# Antibody mutants against a globin

The target is a globin, or possibly one domain of it. The site is a mostly helical surface with adjoining loops, where lysines lie beside hydrophobic side chains.

Target sequence: MQETLYERLGGIFAIAAIVNHFSDALITNPVVGQHSANKALADWHNNSLANLPGLKWMRTLWVASITGGPYTYVGTKPDASPLGLQNAHARFKITSEEFDAVADELLKTLKIGKVGDKEIQEVMGAFAAHKNEVIAGSKI

Starting antibody Fv: VH: QVQLQESGAGLVKPSETLSLTCGVAGGSLRGYSSSWIRQPPGKGLEWIGEISFRGRINYNPSLKSRVTISVDTSKSQFSLKLSSVTAADTAVYYCARDGPDYRNGGSLLYWGQGTLVTVSS VL: DIQMTQSPSILSASVGDRVTITCRASQSISKMLAWYQQKPGKAPTLVIYDATNLQSGVPSRFSGTESGTEFTLTISSLQPDDFATYYCQQFLSTHDTFGQGTKLEIK

This is the structural model for those sequences.
């Protein structure tokens, strides 16, 4: 009997730990954090950190849902996709380079957390599958 | 300011169990990776094992059969037990934790002072 | 298992010299490598994280480079305070490994 990716990651407590570490690392990431050349990202990370706990919770639910866990994620800014990723990121105008920097931070977090290689590949593949939704606001 | 301190018996008889505790002051174990490292006199550093920030415990394969690492988050302590010791286990034992701002996560930023444990009859 | 081969074992140099210490990984470790300095009787201290990034408070004469599986620590102008033993460490795999160490002796 094969476990879900959610179970192989260690369930909600392990996913929350990963999301917490990842989210804190992004604050000081030079491409997307407090010193980002993208003014909307820099502004958020300097001036909106009171919202970080809620963002961590939303990210945890998102990961738990897409990995096969018993949780439902409903985006706070729905669009044509139930996850609402395009609308949630539209005002930031995320570039491909910025998306890739976030992906690199996630990869490092998974490695530091000692997630298995198979599970890392699956998580990074799922993350990458949403790239076009996230960068849609920057394409014009 | 994060400070780590190793404690435990400095002299252990062969075949017995070495037992050490690392206390953390000025910070937390929660959300960080914590490690044990040893250094035999005049020799290099040897990683013993860790508890990752998500709670997974990993051991050096050469020591895995004899080593146990555990954590007590209510006391901000984590512990090392090494069973069936021999003279080869004589070393300075360090505890260490990774960085607080995640820029240097995975790297061992905070180290205890180290404690010498001698295995002798 | 990822083996870290560090060279040289002992390096003698004079104040003002440029010195380079090398670690080679047995396989790709990305940038997941750290360098530590250890002075006699003291715990190690972090010098370089993620192969190339200088830890806060470390003098700018220290730098790290990465090329494939080869990693270097360079001190551009050796100072008396730099007398120490240096270790590299990989943290990609589920168990970390240290290099064997390089003792830097100042004449």
């Amino acid at each position: 009997m094969q476990e879900t990716l959610y179970e192989r990651l260690g369930g909600i407590f392990a996913i929350a730990a990963i999301v917490n570490h990842f989210s804190d690392a992004l604050i000081t990431n030079p491409v997307v954090g407090q010193h980002s050349a993208n003014k909307a990202l820099a502004d958020w990370h300097n001036n909106s950190l009171a919202n970080l706990p809620g963002l961590k919770w939303m990210r945890t639910l998102w990961v738990a849902s897409i990995t096969g866990g018993p949780y439902t994620y409903v985006g706070t800014k729905p669009d044509a996709s139930p996850l609402g990723l395009q609308n949630a990121h539209a005002r930031f105008k995320i570039t491909s380079e910025e998306f890739d920097a976030v992906a690199d931070e996630l990869l490092k977090t998974l490695k530091i957390g000692k997630v298995g290689d198979k599970e890392i590949q699956e998580v990074m593949g799922a993350f990458a599958a949403h790239k076009n939704e996230v960068i849609a606001g920057s394409k014009i | 300011q994060v400070q780590l301190q190793e404690s435990g018996a400095g002299l252990v008889k062969p075949s017995e169990t070495l037992s050490l505790t690392c206390g953390v002051a000025g910070g937390s174990l929660r959300g960080y990776s914590s490690s044990w490292i040893r250094q035999p006199p005049g020799k290099g550093l040897e990683w013993i094992g860790e508890i990752s920030f998500r709670g997974r415990i990993n051991y050096n394969p050469s020591l895995k059969s004899r080593v146990t690492i555990s954590v007590d988050t209510s006391k901000s302590q984590f512990s090392l037990k090494l069973s069936s010791v021999t003279a080869a286990d004589t070393a300075v034992y360090y505890c260490a934790r990774d960085g607080p701002d995640y820029r240097n996560g995975g790297s061992l930023l905070y180290w205890g002072q180290g404690t010498l444990v001698t295995v002798s009859s | 298992d990822i083996q870290m081969t560090q060279s040289p074992s002992i390096l003698s140099a004079s104040v003002g010299d440029r010195v380079t210490i090398t670690c080679r990984a047995s396989q790709s470790i990305s940038k997941m490598l750290a360098w530590y300095q250890q002075k006699p009787g003291k715990a190690p201290t972090l010098v370089i994280y993620d192969a190339t990034n200088l830890q806060s408070g470390v003098p700018s004469r220290f730098s790290g480079t990465e090329s494939g599986t080869e990693f270097t620590l360079t001190i551009s102008s050796l100072q008396p305070d730099d007398f120490a033993t240096y270790y590299c460490q990989q943290f990609l795999s589920t168990h970390d490994t240290f290099g064997q160490g390089t003792k830097l002796e100042i004449k």

All structures and binding effects here are predicted, and none is measured. Numbering runs sequentially along each chain. Antibody residues are marked heavy or light, and all others belong to the target. Each mutant is made from, and compared with, the best design so far, called the template.

## 1. Light M32Q + light S93Y

Light M32 rests against target K108 and K111, and the backbone of light S93 hydrogen-bonds to K114. Is predicted binding tighter or looser after both mutations?

Result: Much looser. No reliable bound structure emerges, so neither mutation can be singled out.

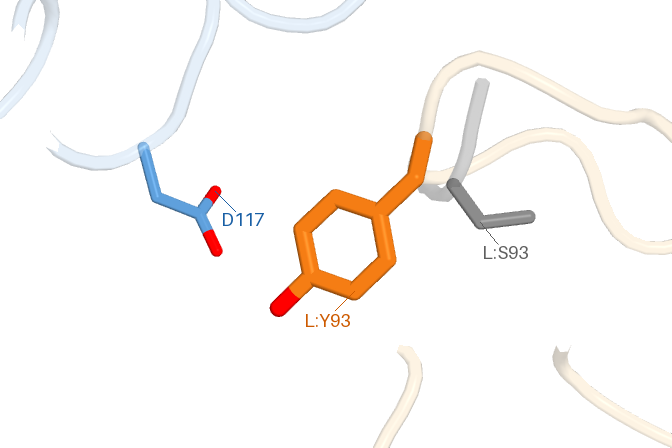
Light S93Y near target D117, with the old side chain gray, the new one orange and the target blue. In every panel, a dashed line is a polar contact in that particular model; the text follows the consensus of the predictions, so the two can differ.

## 2. Heavy G106F

Heavy G106, in CDR-H3, only grazes target I112. Does phenylalanine cost any predicted binding?

Result: Yes, a great deal. The complex cannot be modelled with confidence. A ring may not fit here, or the loop may need glycine's flexibility.

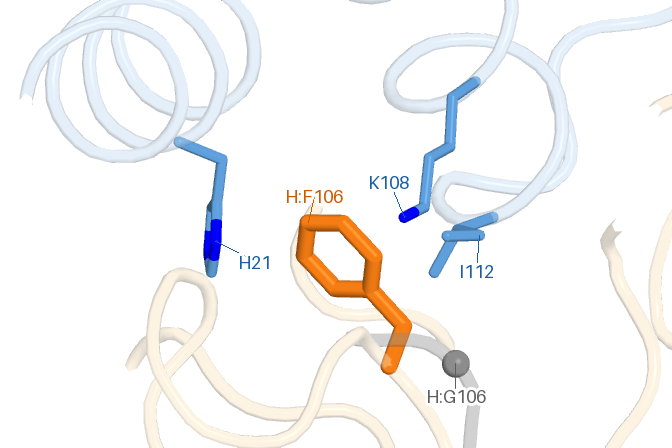
Heavy G106F with target H21, K108 and I112.

## 3. Heavy G106L

True or false: leucine in place of the same glycine, beside target I112, would boost predicted affinity.

Result: False; it falls sharply, again without a dependable structure. Aromatic and aliphatic replacements fare alike, suggesting a need for glycine's small size or backbone freedom.

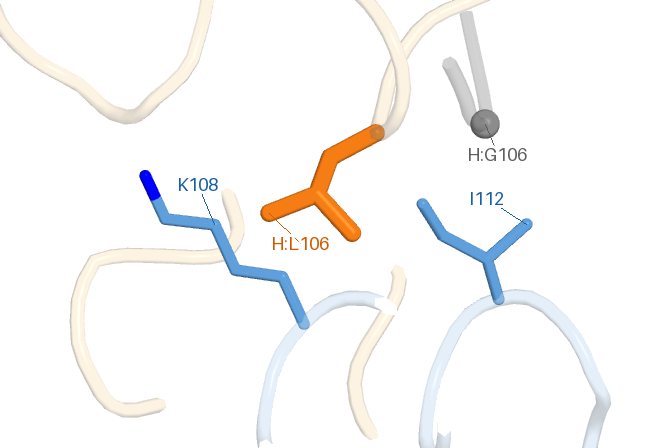
Heavy G106L with target K108 and I112.

## 4. Heavy S52F

Heavy S52, in CDR-H2, sits against target G113 and hydrogen-bonds to its backbone. Tighter or looser with phenylalanine?

Result: Far looser in the prediction, with no convincing placement of the antibody. Phenylalanine cannot make serine's hydrogen bond and probably crowds the target loop.

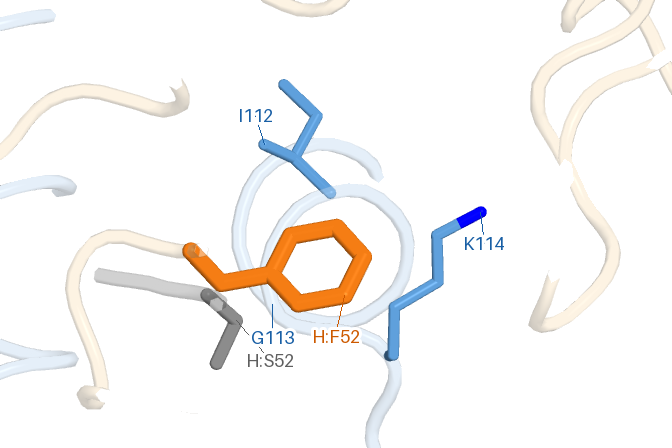
Heavy S52F with target I112, G113 and K114.

## 5. Light M32F

Light M32, in CDR-L1, lies against target K108 and K111. Does phenylalanine cost anything?

Result: No cost; predicted binding holds, and the template is unchanged. The ring meets the same lysines, whose hydrocarbon stems seem to accept either nonpolar partner.

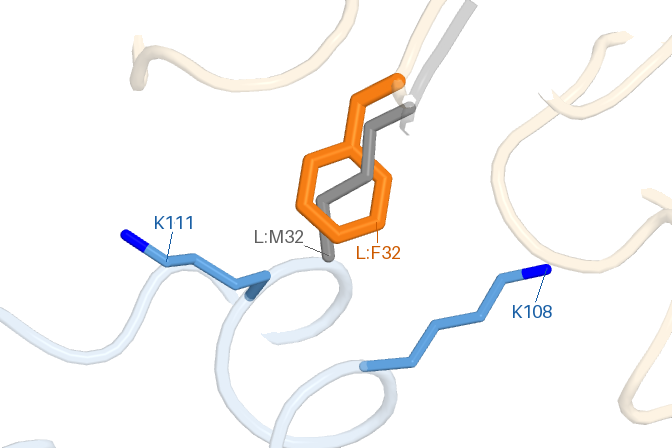
Light M32F with target K108 and K111.

## 6. Heavy D101Q + heavy G105R

In CDR-H3, heavy D101 scarcely reaches target T28, and heavy G105 just brushes K108 and I112. True or false: this pair would raise affinity.

Result: True, predicted affinity rises, and this mutant becomes the template. Heavy Q101 meets H21 and D24. Heavy R105 lies along H21, K108, T109 and I112, hydrogen-bonds to H21, T109 and the backbone of target E105, and forms a salt bridge with that glutamate.

These gains apparently outweigh the nearby positive charge of K108 and the loss of contacts from heavy Y102 to A25 and from light S93 and light D96 to K114. The two mutations are not separated here.

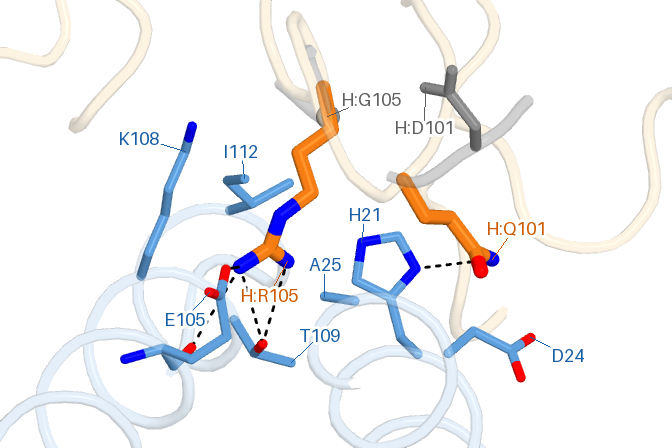
Heavy D101Q + heavy G105R with target H21, D24, E105, K108, T109 and I112.

## 7. Light D96W

Light D96, in CDR-L3, has no steady target contact in this template. Does tryptophan tighten or loosen binding?

Result: Predicted binding loosens greatly, although the ring touches K114 and light S93 regains its bond to that lysine. The contacts do not explain the drop; losing a negative charge near K114 may contribute.

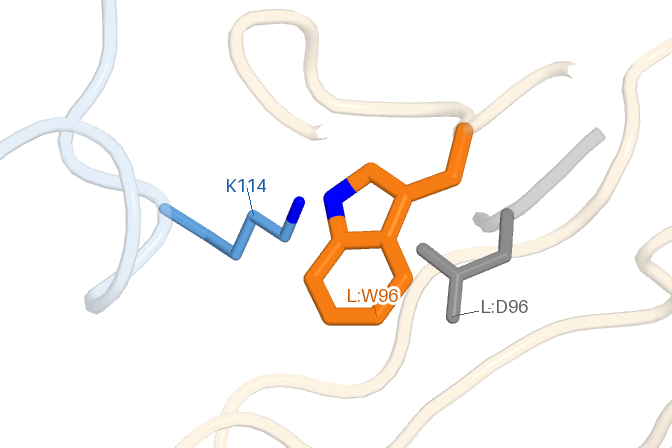
Light D96W with target K114.

## 8. Heavy R54I

Heavy R54, in CDR-H2, hydrogen-bonds to the backbones of target L9 and G113 and leans on I18, G113 and V115. Does isoleucine cost any binding?

Result: No, it gains predicted binding and joins the template. Heavy I54 keeps the I18 and G113 contacts. Heavy R56 now bonds to the R8 backbone, while heavy S52 and light S93 engage K114. A compact hydrophobic residue may suit this nonpolar patch and let its neighbours settle.

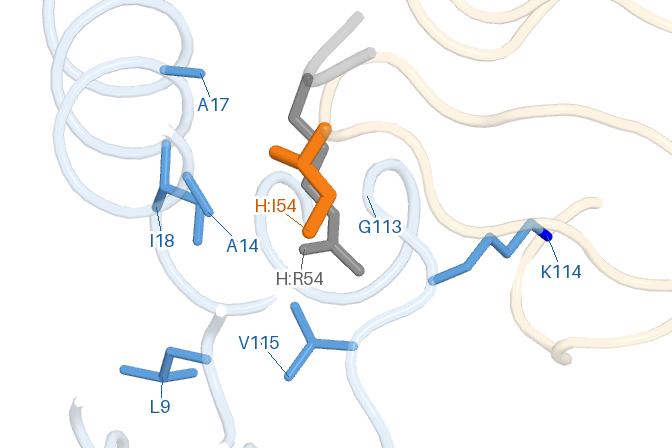
Heavy R54I with target L9, I18, G113 and V115.

## 9. Heavy R105K

Heavy R105 bonds to target H21, E105 and T109. True or false: lysine would improve affinity.

Result: False; predicted affinity goes down. Lysine only rests on H21 and I112, while heavy Q101 loses H21 and heavy Y102 loses T28. Charge alone seems insufficient without arginine's reach and multiple hydrogen-bond donors.

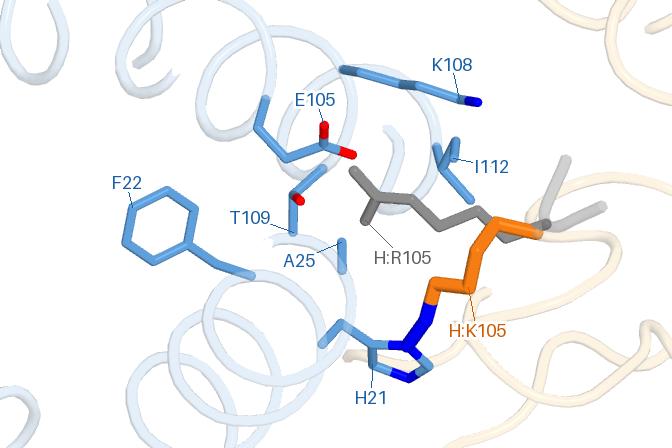
Heavy R105K with target H21, E105, T109 and I112.

## 10. Heavy R56N + heavy R105H

Heavy R56, in CDR-H2, bonds to the backbones of target R8 and L9, and heavy R105 links target H21, E105 and T109. Tighter or looser after replacing both?

Result: Looser, as modelled. The asparagine bonds to the G113 and K114 backbones instead. The histidine keeps H21 and I112 but loses target E105 and T109. Either mutation could be responsible.

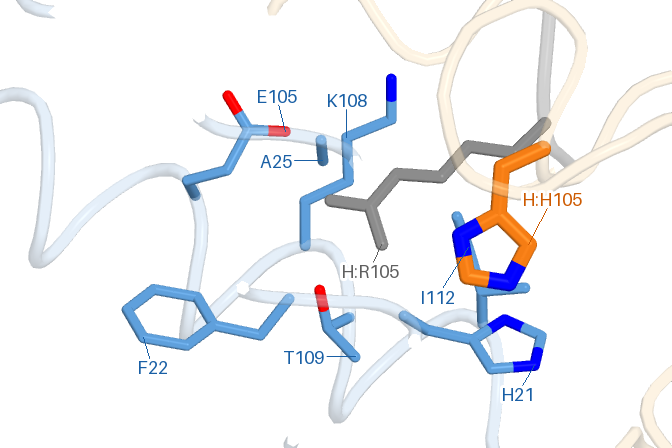
Heavy R105H with target H21, E105, T109 and I112.

## 11. Heavy R105Y + light M32Q

Heavy R105 pairs with target E105, and light M32 touches K108 and K111. Do these mutations cost anything?

Result: Yes, predicted binding weakens. Tyrosine contacts A25, K108 and I112 and hydrogen-bonds to target E105 and T109, but offers no salt bridge. Light Q32 loses K111, and light S93 releases K114. Any of these losses might matter.

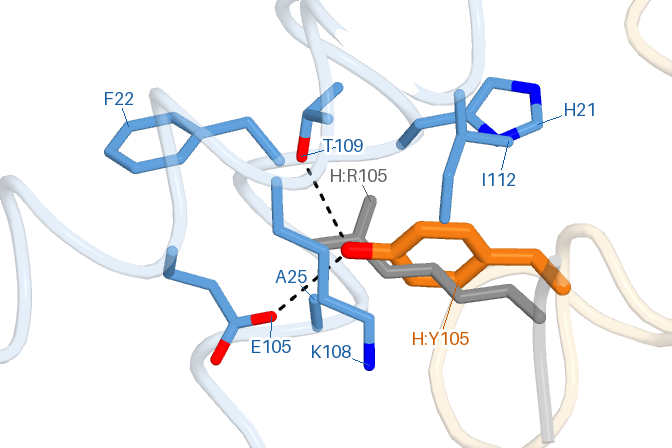
Heavy R105Y with target A25, E105, K108, T109 and I112.

## 12. Heavy N58T + light L92Y

Heavy N58, in CDR-H2, touches target K114, and light L92, in CDR-L3, touches K111. True or false: changing both would boost affinity.

Result: True, computed affinity goes up, and both enter the template. Their partners are unchanged, so the contacts do not explain the gain. Tyrosine may give K111 a broader surface, but neither mutation is tested alone.

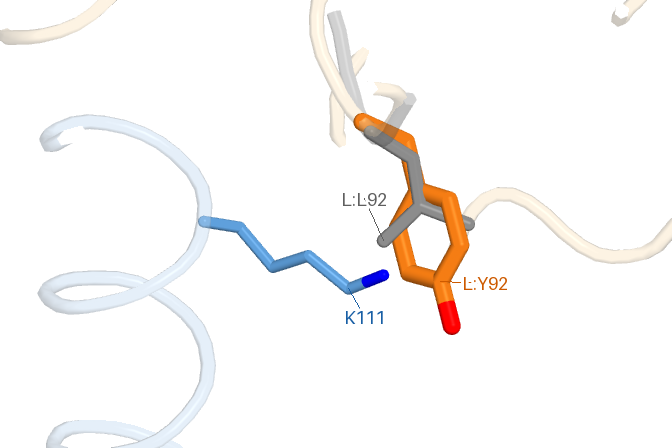
Light L92Y with target K111.

## 13. Heavy E50W

Heavy E50, in CDR-H2, lies against target K114. Tighter or looser with tryptophan?

Result: Neither, really, in the prediction, so the template stays. Tryptophan keeps the K114 contact and bonds to the I112 backbone, perhaps offsetting the lost charge.

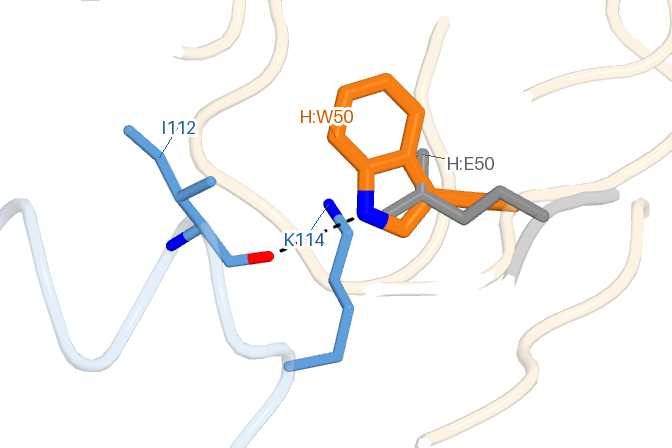
Heavy E50W with target I112 and K114.

## 14. Heavy I54F + heavy R105G

Heavy I54 meets target I18 and G113, while heavy R105 spans target E105, K108, T109 and I112. Is there a cost to this pair?

Result: Yes, predicted binding drops. Phenylalanine adds A14 and V115, and heavy Q101 picks up A25 and T109. However, glycine only skims K108 and I112, and heavy R56 loses L9. Removing arginine is a plausible cause, though the phenylalanine may share the blame.

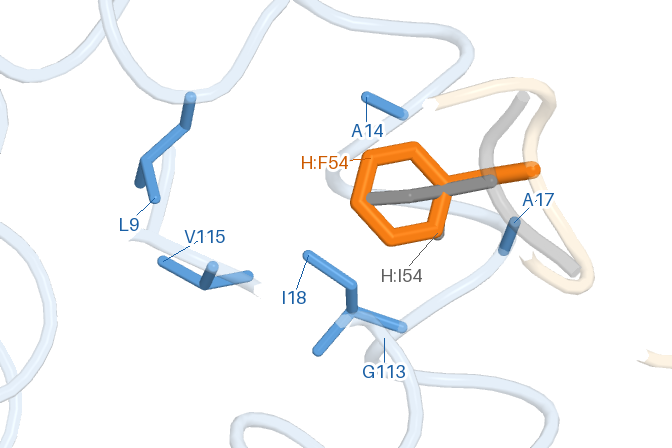
Heavy I54F with target A14, I18, G113 and V115.

## 15. Heavy G31E + heavy R105Q

Heavy G31, in CDR-H1, bonds through its backbone to target H21, and heavy R105 bonds to target E105 and T109. True or false: these mutations would raise affinity.

Result: False; predicted affinity stays level, and the template is kept. Both new side chains hydrogen-bond to H21, and the glutamine touches I112. The added bonds may compensate for those lost with arginine.

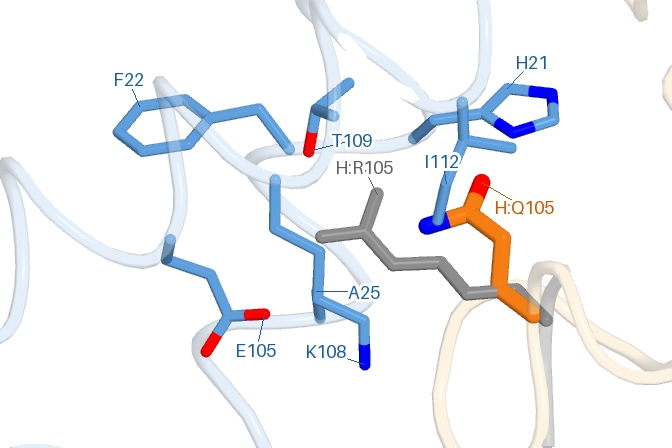
Heavy R105Q with target H21, E105, T109 and I112.

## 16. Heavy E50D

Heavy E50 touches target K114 without a salt bridge in this template. Tighter or looser with the shorter aspartate?

Result: Neither; predicted binding is about the same, and the template stands. Aspartate forms a salt bridge with K114, which gains contacts with heavy R56 and light T94 but loses heavy T58 and light S93. The exchanges appear to cancel.

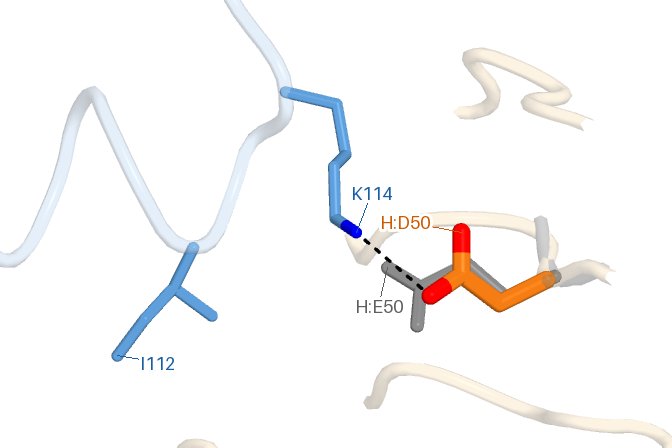
Heavy E50D with target I112 and K114.

## Which design ranks highest?

Mutant 12 does, with predicted binding far better than the start. It carries heavy R54I + N58T + D101Q + G105R and light L92Y.

Final sequence: VH: QVQLQESGAGLVKPSETLSLTCGVAGGSLRGYSSSWIRQPPGKGLEWIGEISFIGRITYNPSLKSRVTISVDTSKSQFSLKLSSVTAADTAVYYCARDGPQYRNRGSLLYWGQGTLVTVSS VL: DIQMTQSPSILSASVGDRVTITCRASQSISKMLAWYQQKPGKAPTLVIYDATNLQSGVPSRFSGTESGTEFTLTISSLQPDDFATYYCQQFYSTHDTFGQGTKLEIK

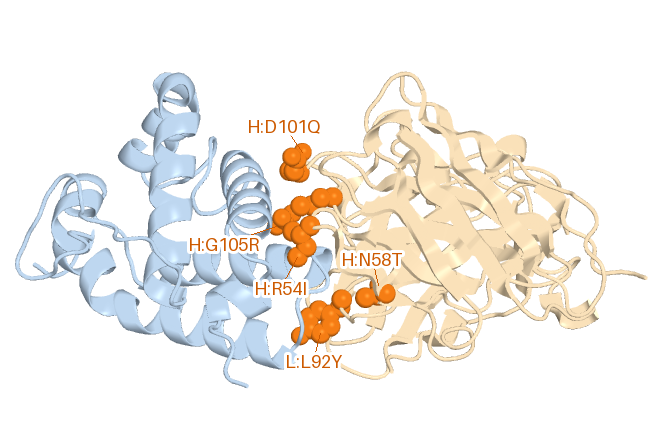
The final complex, with the target pale blue, the antibody pale orange and side chains that differ from the start as orange spheres.

## What does this target want from a binder?

Along the helices, the predictions favor arginine at heavy 105, reaching target E105 and T109, together with glutamine at heavy 101 beside H21. Glutamine at heavy 105 keeps pace when paired with heavy G31E. The patch around I18 and G113 is covered by heavy F53 and prefers isoleucine to arginine at heavy 54, with heavy R56 bonding to the nearby backbone.

The target's lysines take both acidic and nonpolar partners in the models. Light D50 pairs with K108 and light D96 with K114. Methionine or phenylalanine serves at light 32, and light Y92 against K111 is favored in combination with heavy T58. Heavy 50 tolerates glutamate, aspartate or tryptophan.

The predictions argue against bulky replacements for heavy G106, heavy S52 or light D96, against light M32Q + S93Y, and against treating lysine as a substitute for arginine at heavy 105.